A nanobody against a Streptomyces lunaelactis tetratricopeptide repeat protein

The surface covered by this binder lay mostly on the helices of a tetratricopeptide repeat protein from Streptomyces lunaelactis. It mixed acidic, basic and neutral polar side chains with leucines and isoleucines. The binder was a 113-residue nanobody, numbered here sequentially along its chain rather than by an antibody scheme. All structures were computed, so every binding effect was a prediction rather than a measurement.

Target sequence: MCEQRLGKEDGTTVLATGNLAGSLFGLGEYRTALTLYQDMHRRRRRASGENSLVTLHAEANIAITLHKLGDYEEARAINADLLPRFERAAGKDHSGTTLTRSRLVMNLRALGRDEEADEVHGGIPRF

Starting binder sequence: DVQLQASGGGSVQAGGSLRLSCVASQNISRFLFMGWYRQVPGSQRERVALITSNGIDYAGSVEGRFTISRDNAKNSIYLQMNNLKPEDSAVYYCRAYSSGDYWGQGTQVTVSS

The two are predicted to dock like this:
């Protein structure tokens, strides 16, 4: 079986960790889900590189979970960094890019930074 | 492979001041954010102060009393804590994030009446 030589045990562990993290997130167990998402992100970065789409999506799950935990500035900092990386990797109209923009807006509104949120949502910054 | 070493904790009376330091083993300009968090036993860690390229964020309970600062030449961040209150008593941890999430070992702050 070709899958056996491609690190099936490592791949099975990553899939199991992802399924558990998603289930914990769905149950509202955000602190535990965060720990697992951070582990998954570390593994994907190591396997596929910092800017692969799978790594970017894994880091997005960290930011989503931080937002649910009330860690809005942490989530904002991550999403602000992710947005240009998604744009470079997949283009402005890709769902990963547009979702990240929407999440950055949500972070900014939760922080009470509505003028910045409006700039991200609706337009090109003057500068 | 990032090491963070927090120091500067201690005991003070209410109204007093302390300055915490956190030294990183790497150039701190590479982190998306660095900050201070605190924890009492049995509770979750809570953010106290965060510094990013886009600005500084404080928890409402410490705003106006605490000041976070950064010294890139010393690979350090600091937390100046003024007008300390008993509810500020906790273990204070520094944190740095860049595609990895790194935490220091913590330093105890105890504020007595």
């Amino acid at each position: 079986m070709c899958e056996q030589r491609l690190g099936k045990e490592d791949g099975t562990t990553v899939l199991a960790t992802g399924n558990l993290a998603g289930s914990l997130f769905g149950l509202g167990e955000y602190r535990t889900a965060l720990t697992l998402y951070q582990d998954m992100h570390r593994r994907r970065r190591r396997a596929s590189g910092e800017n692969s789409l799978v790594t970017l999506h894994a880091e997005a799950n960290i930011a989503i979970t931080l937002h649910k935990l009330g860690d809005y500035e942490e989530a904002r900092a991550i999403n602000a960094d992710l947005l240009p990386r998604f744009e470079r990797a997949a283009g402005k109209d890709h769902s990963g890019t547009t979702l990240t923009r929407s999440r950055l807006v949500m972070n900014l509104r939760a922080l009470g930074r509505d003028e910045e949120a409006d700039e991200v949502h609706g337009g090109i910054p003057r500068f | 492979d990032v090491q963070l070493q927090a120091s500067g904790g201690g005991s003070v009376q209410a109204g007093g001041s302390l300055r915490l330091s956190c030294v990183a083993s790497q150039n701190i300009s590479r982190f998306l954010f660095m900050g201070w968090y605190r924890q009492v036993p049995g509770s979750q860690r809570e953010r106290v102060a965060l510094i990013t390229s886009n600005g500084i964020d404080y928890a409402g309970s410490v705003e106006g009393r605490f000041t976070i600062s950064r010294d890139n030449a010393k690979n350090s961040i600091y937390l100046q804590m003024n007008n300390l209150k008993p509810e500020d008593s906790a273990v204070y941890y520094c944190r740095a994030y860049s595609s990895g999430d790194y935490w220091g070992q913590g330093t105890q702050v105890t504020v007595s009446s």

At the start, all three of the binder's complementarity-determining regions (CDRs) touched the target. In CDR1, L32 rested on target D81 and F33 on target E74 and I78. In CDR2, L50 lay against target E73 and E74, and T52 hydrogen-bonded to E73. In CDR3, Y97 hydrogen-bonded to target E59, while S99 reached target H41, R45 and E50. Framework residues Y37 and R47 both engaged target E74. Each variant made replacements in the working design, meaning the best binder up to that point.

The replacement of D with S at position 57 was predicted to be highly favorable for binding. This CDR2 aspartate had only grazed target E73, whereas serine hydrogen-bonded to it, so the change probably relieved repulsion between two acids. The binder also shifted: T52 left target E73, L32 traded target D81 for H41, and R30 gained a backbone hydrogen bond with target R45, bringing two positive charges close together. S57 was carried forward, along with the new pose.

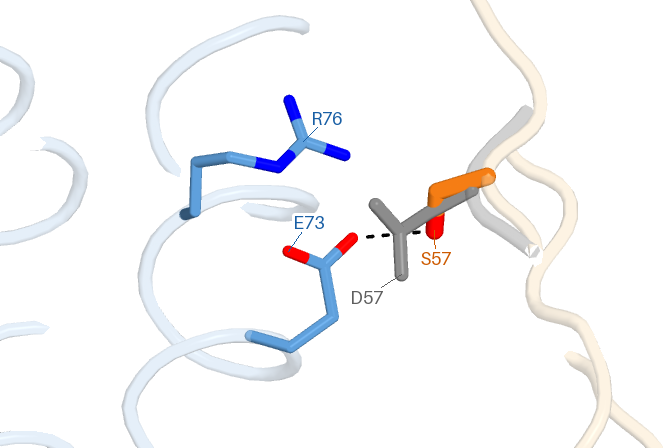
D to S at position 57 near target E73 and R76, with the old binder laid onto the new pose, the old side chain gray, the new one orange and target residues blue. The close-ups each come from a single predicted structure, whose polar contacts are dashed; only those that persist from model to model count as bonds in the text.

With G to Y at position 100 engineered into the binder, the target was predicted to find it a much looser partner. The CDR3 glycine had made only glancing contact with target Q38. Tyrosine lay against target R42, but binder Y97 and S99 lost their hydrogen bonds to target Q38 and H41, respectively. The ring apparently gained its contact at its neighbors' expense, and G100 stayed.

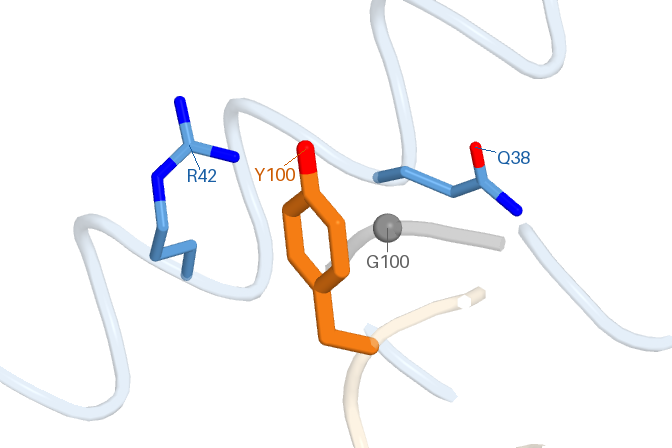
G to Y at position 100, with target Q38 and R42.

For the variant combining L to R at position 50, N to H at position 54 and G to S at position 100, binding was expected to fall far below that of the working design. Binder L50 had covered target E73 and E74, and binder N54 had hydrogen-bonded to target D81. The variant could not be placed reliably on the target, so no contacts explained the loss and no single replacement could be blamed. It was discarded.

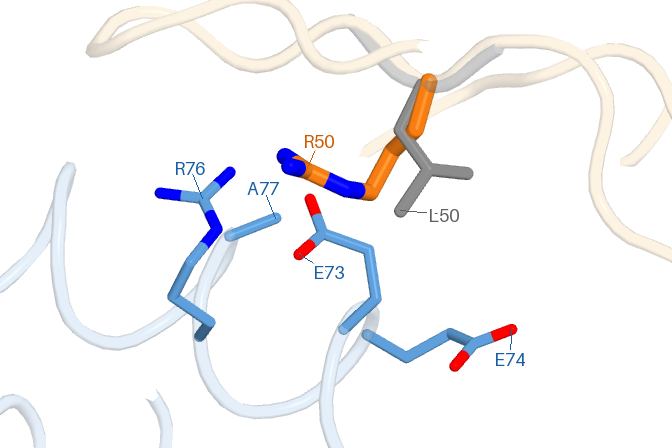
L to R at position 50, laid onto the earlier pose beside target E73, E74, R76 and A77.

When Y to W at position 97 was introduced, the prediction was much looser binding. This CDR3 tyrosine had hydrogen-bonded to target Q38 while pressing against target I62 and L66. The tryptophan variant had no dependable pose, but its larger ring system may have fitted that hydrophobic patch poorly. Tyrosine was kept.

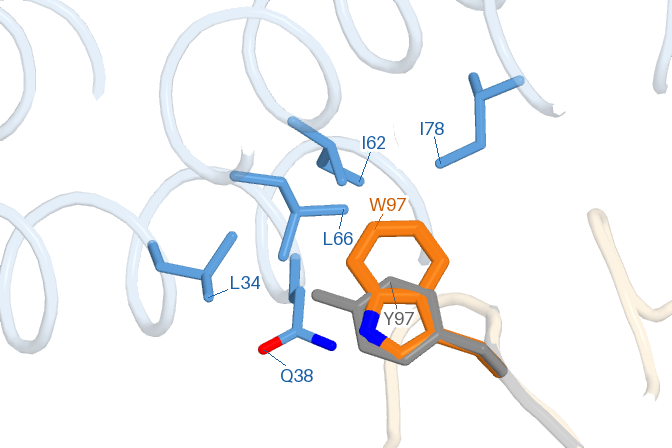
Y to W at position 97, laid onto the earlier pose among target L34, Q38, I62, L66 and I78.

There was reason to expect that L to M at position 32, L to K at position 50 and S to Q at position 99 together made binding much weaker. Binder L32 had nestled among target H41, E59, I62 and I78, and binder S99 had hydrogen-bonded to target H41 and the backbone of R42. With L50 also replaced, contact residues changed in all three CDRs. The resulting pose was uncertain, and none of the replacements was retained.

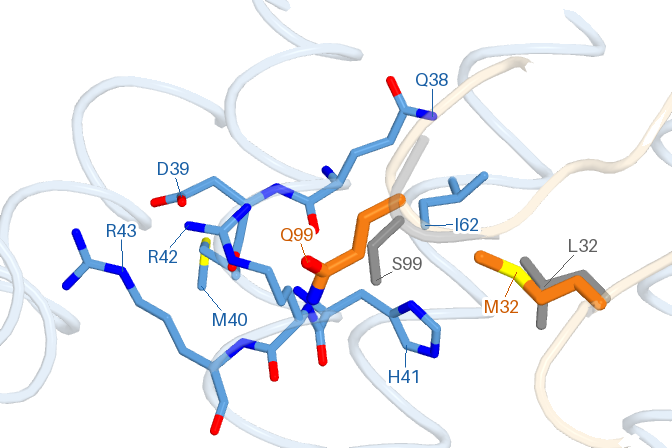
L to M at position 32 and S to Q at position 99, laid onto the earlier pose near target Q38, H41, R42 and I62.

The computed verdict on S to A at position 29, L to I at position 32 and Y to T at position 97 was short: probably a much worse binder. Binder S29 had scarcely reached target E50, but L32 and Y97 had both contacted target I62. Isoleucine and threonine branch close to the backbone and may have filled that space badly, although no reliable pose was available to check this. The working design stood.

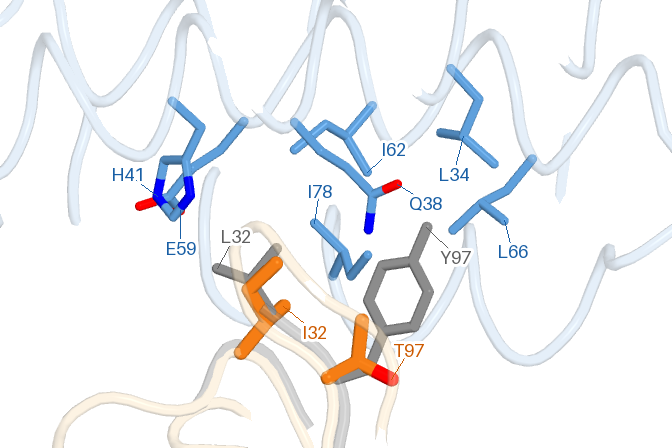
L to I at position 32 and Y to T at position 97, laid onto the earlier pose near target Q38, H41, I62, L66 and I78.

The replacement of T with M at position 52 was predicted to be strongly unfavorable for binding. The CDR2 threonine had sat against target A77. Contact with an alanine implies a close approach to the helix, perhaps too close for a long methionine. The variant's placement was unresolved, and T52 remained.

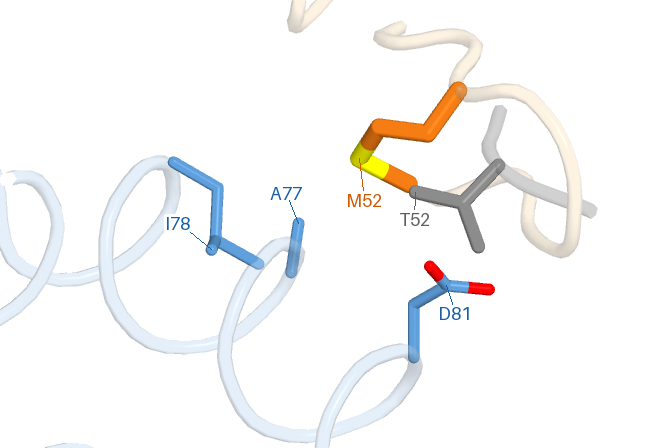
T to M at position 52, with target A77, I78 and D81.

Given Y to L at position 97, the binder was expected to become a far looser partner for the target. Leucine offered neither the hydroxyl available for bonding to target Q38 nor the flat ring that had met target I62 and L66. No trustworthy pose emerged, but the result suggested that hydrophobicity alone was not enough here. The variant was dropped.

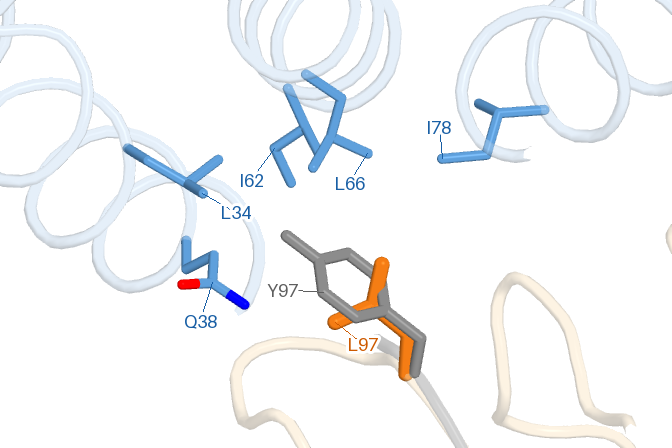
Y to L at position 97, laid onto the earlier pose among target L34, Q38, I62, L66 and I78.

Once F to Y at position 33, L to V at position 50 and S to Y at position 53 were combined, binding was expected to decrease sharply relative to the working design. The variant added a hydroxyl to the ring lying on target E74 and I78, shortened the side chain covering target E73 and E74, and put bulk where serine had just brushed target D81. Any of these could have mattered, and the pose was too doubtful to say which. All were set aside.

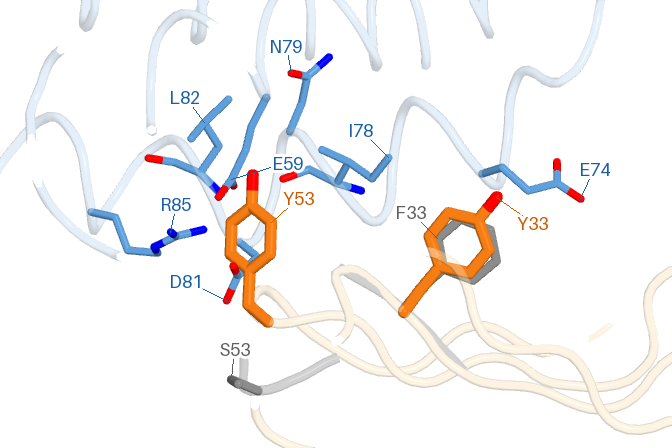
F to Y at position 33 and S to Y at position 53, laid onto the earlier pose near target E74, I78 and D81.

Introducing S to Q at position 98 gave much looser modelled binding. The CDR3 serine had made a backbone hydrogen bond to target Q38, and glutamine bonded to target R45 instead. Meanwhile binder Y97 came off target L66, and binder S99 lost its hydrogen bonds to target H41 and R42. The longer side chain seemed to unseat the loop, and it was not adopted.

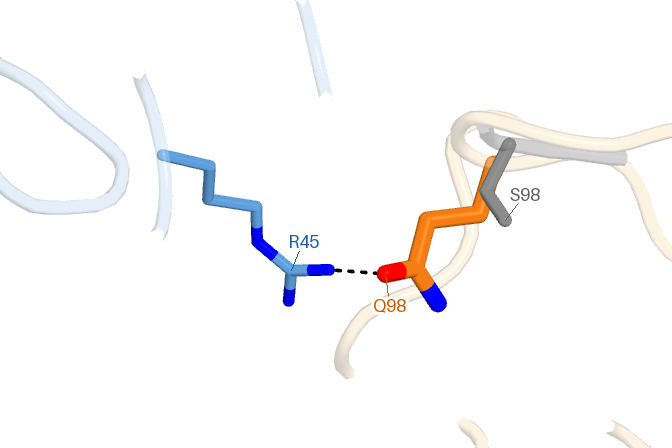
S to Q at position 98, with target R45.

There were grounds to predict that S to D at position 99 made binding weaker. Aspartate still lay against target R42 and formed a salt bridge with target R45. However, it lacked serine's hydrogen bonds to target H41 and the R42 backbone, and binder R30 lost its backbone bond with R45. The new charge pair apparently did not repay those losses, so S99 stayed.

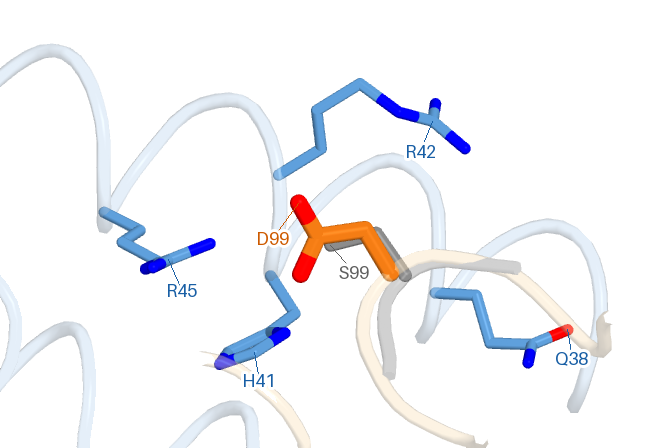
S to D at position 99, with target Q38, H41, R42 and R45.

For R to K at position 30, L to R at position 50 and S to N at position 57, the prediction read: probably a far worse binder. Lysine preserved the positive charge that had sat near target R45, while the other replacements altered two residues touching target E73. An arginine near acidic residues can look attractive, but no convincing pose supported a salt bridge here. The working design was unchanged.

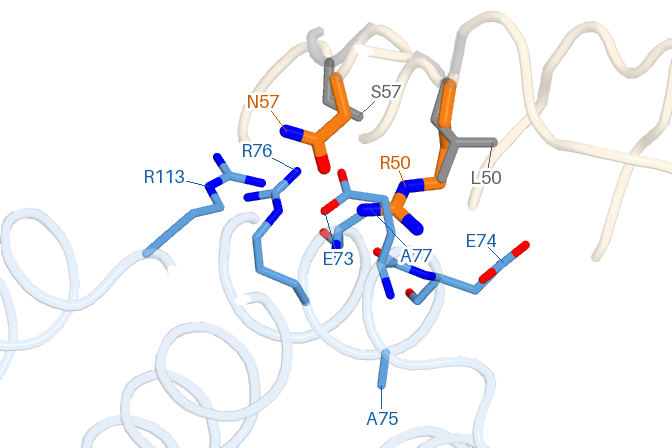
L to R at position 50 and S to N at position 57, laid onto the earlier pose near target E73, E74, R76 and A77.

Together, S to I at position 29, Y to D at position 97 and S to Y at position 98 were computed to be very unfavorable for binding. The variant found no well-defined position on the target. Plausible costs were a charge facing hydrophobic target I62 and L66, and a large ring where the binder backbone had approached target Q38. Neither cause was isolated, and the variant was discarded.

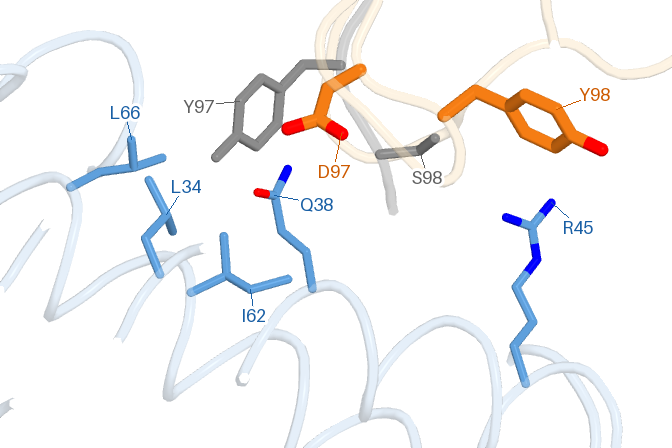
Y to D at position 97 and S to Y at position 98, laid onto the earlier pose near target Q38, R45, I62 and L66.

With R to D at position 30, S to K at position 53 and Y to F at position 97 built in, the target was predicted to find the binder a tighter partner. Binder D30 turned a like-charge encounter with target R45 into a salt bridge. Binder K53 bridged to target E50, where serine had only skimmed target D81. Binder F97 gave up the hydrogen bond to target Q38 but lay against Q38, I62, L66 and I78, suggesting that the ring mattered more than its hydroxyl. The credit could not be divided, and all three entered the working design.

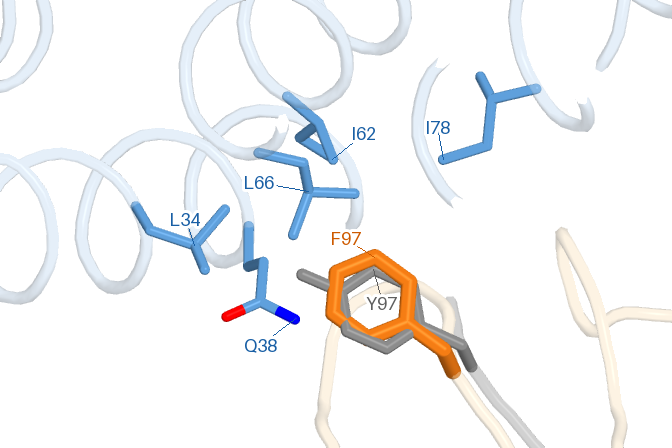
Y to F at position 97, with target L34, Q38, I62, L66 and I78.

In the variant with S to H at position 98, binding was expected to drop far below that of the new working design. The backbone hydrogen bond to target Q38 survived, although binder D30 no longer packed against target R45. That small change did not explain so large a loss. Histidine was rejected.

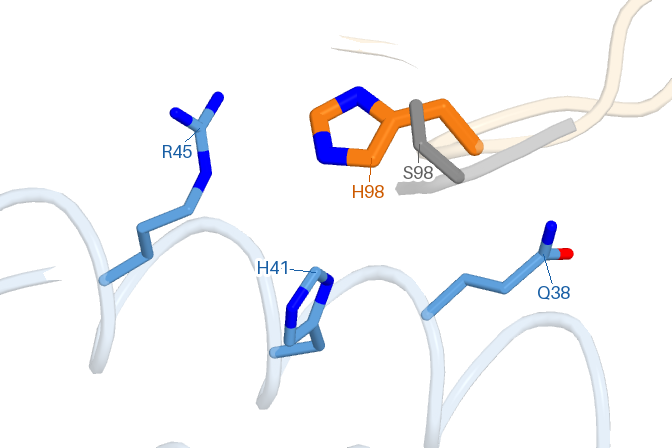
S to H at position 98, with target Q38, H41 and R45.

When S to T at position 29, K to P at position 53 and F to L at position 97 were introduced, looser binding was predicted. Binder position 29 made no lasting contact before or after. Proline lost the salt bridge to target E50, and leucine touched target Q38 but left I62, L66 and I78. Binder S99 also lost its hydrogen bonds to target H41 and R42. A new salt bridge from binder R95 to target D71 apparently could not compensate, and the working design stood.

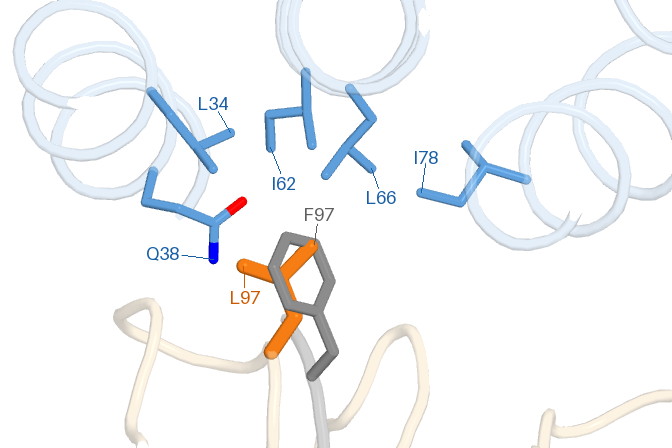
F to L at position 97, with target L34, Q38, I62, L66 and I78.

There was reason to expect that S to G at position 98 made binding stronger. Both residues made the backbone hydrogen bond to target Q38, so the contacts alone did not explain the gain. Since glutamine and histidine had each fared badly here, the loop may have settled more easily with no side chain and with glycine's greater backbone freedom. G98 was carried forward.

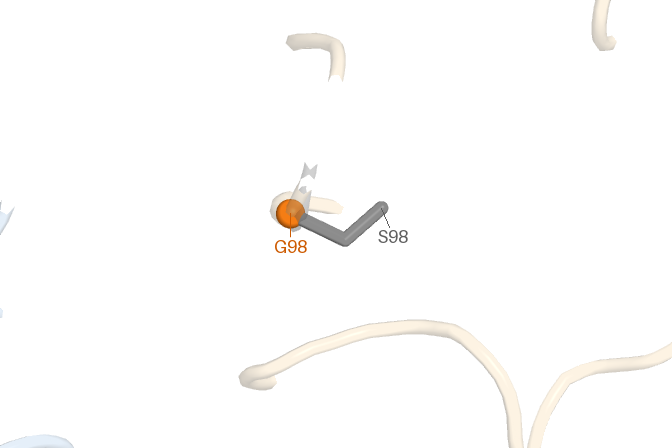
S to G at position 98, with no target residue close enough to be drawn.

That variant was the best overall, with a confidently modelled interface and far better predicted binding than the start. It carried R to D at position 30, S to K at position 53, D to S at position 57, Y to F at position 97 and S to G at position 98.

Final binder sequence: DVQLQASGGGSVQAGGSLRLSCVASQNISDFLFMGWYRQVPGSQRERVALITKNGISYAGSVEGRFTISRDNAKNSIYLQMNNLKPEDSAVYYCRAFGSGDYWGQGTQVTVSS

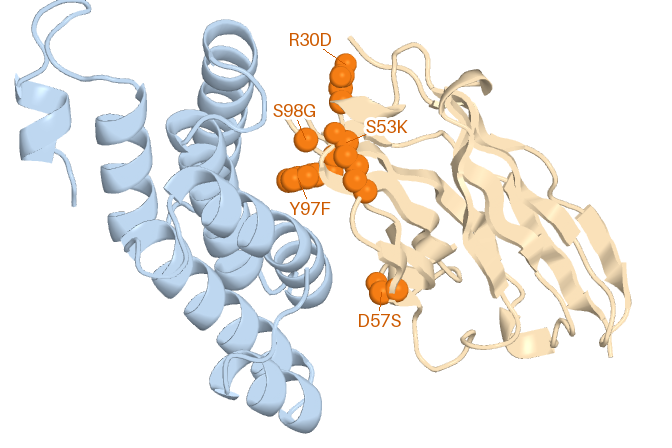
The whole final complex, with the target pale blue, the binder pale orange and side chains that differ from the start as orange spheres.

For this target, the predictions favored hydrophobic contacts surrounded by matched polar ones. Binder F97 covered target L34, Q38, I62, L66 and I78, with binder L32 and F33 also meeting I78. A six-membered aromatic ring suited position 97, whereas tryptophan and leucine did not. The next residues did best when small: G98 and G100 made backbone hydrogen bonds to target Q38, and S99 bonded to target H41 and R42.

Around that center, the clearest predicted preference was for neutral serine over aspartate at position 57, facing target E73. An acid at position 30 facing target R45 and a base at position 53 facing target E50 were favored as part of a group. Binder Y37 and R95 engaged target E74 but were never varied. L50 was worth keeping, though it was only replaced in combinations. The predictions argued against a long side chain at position 52, bulk at positions 98 to 100, and new contacts gained at the cost of CDR3's hydrogen bonds to target H41 and R42.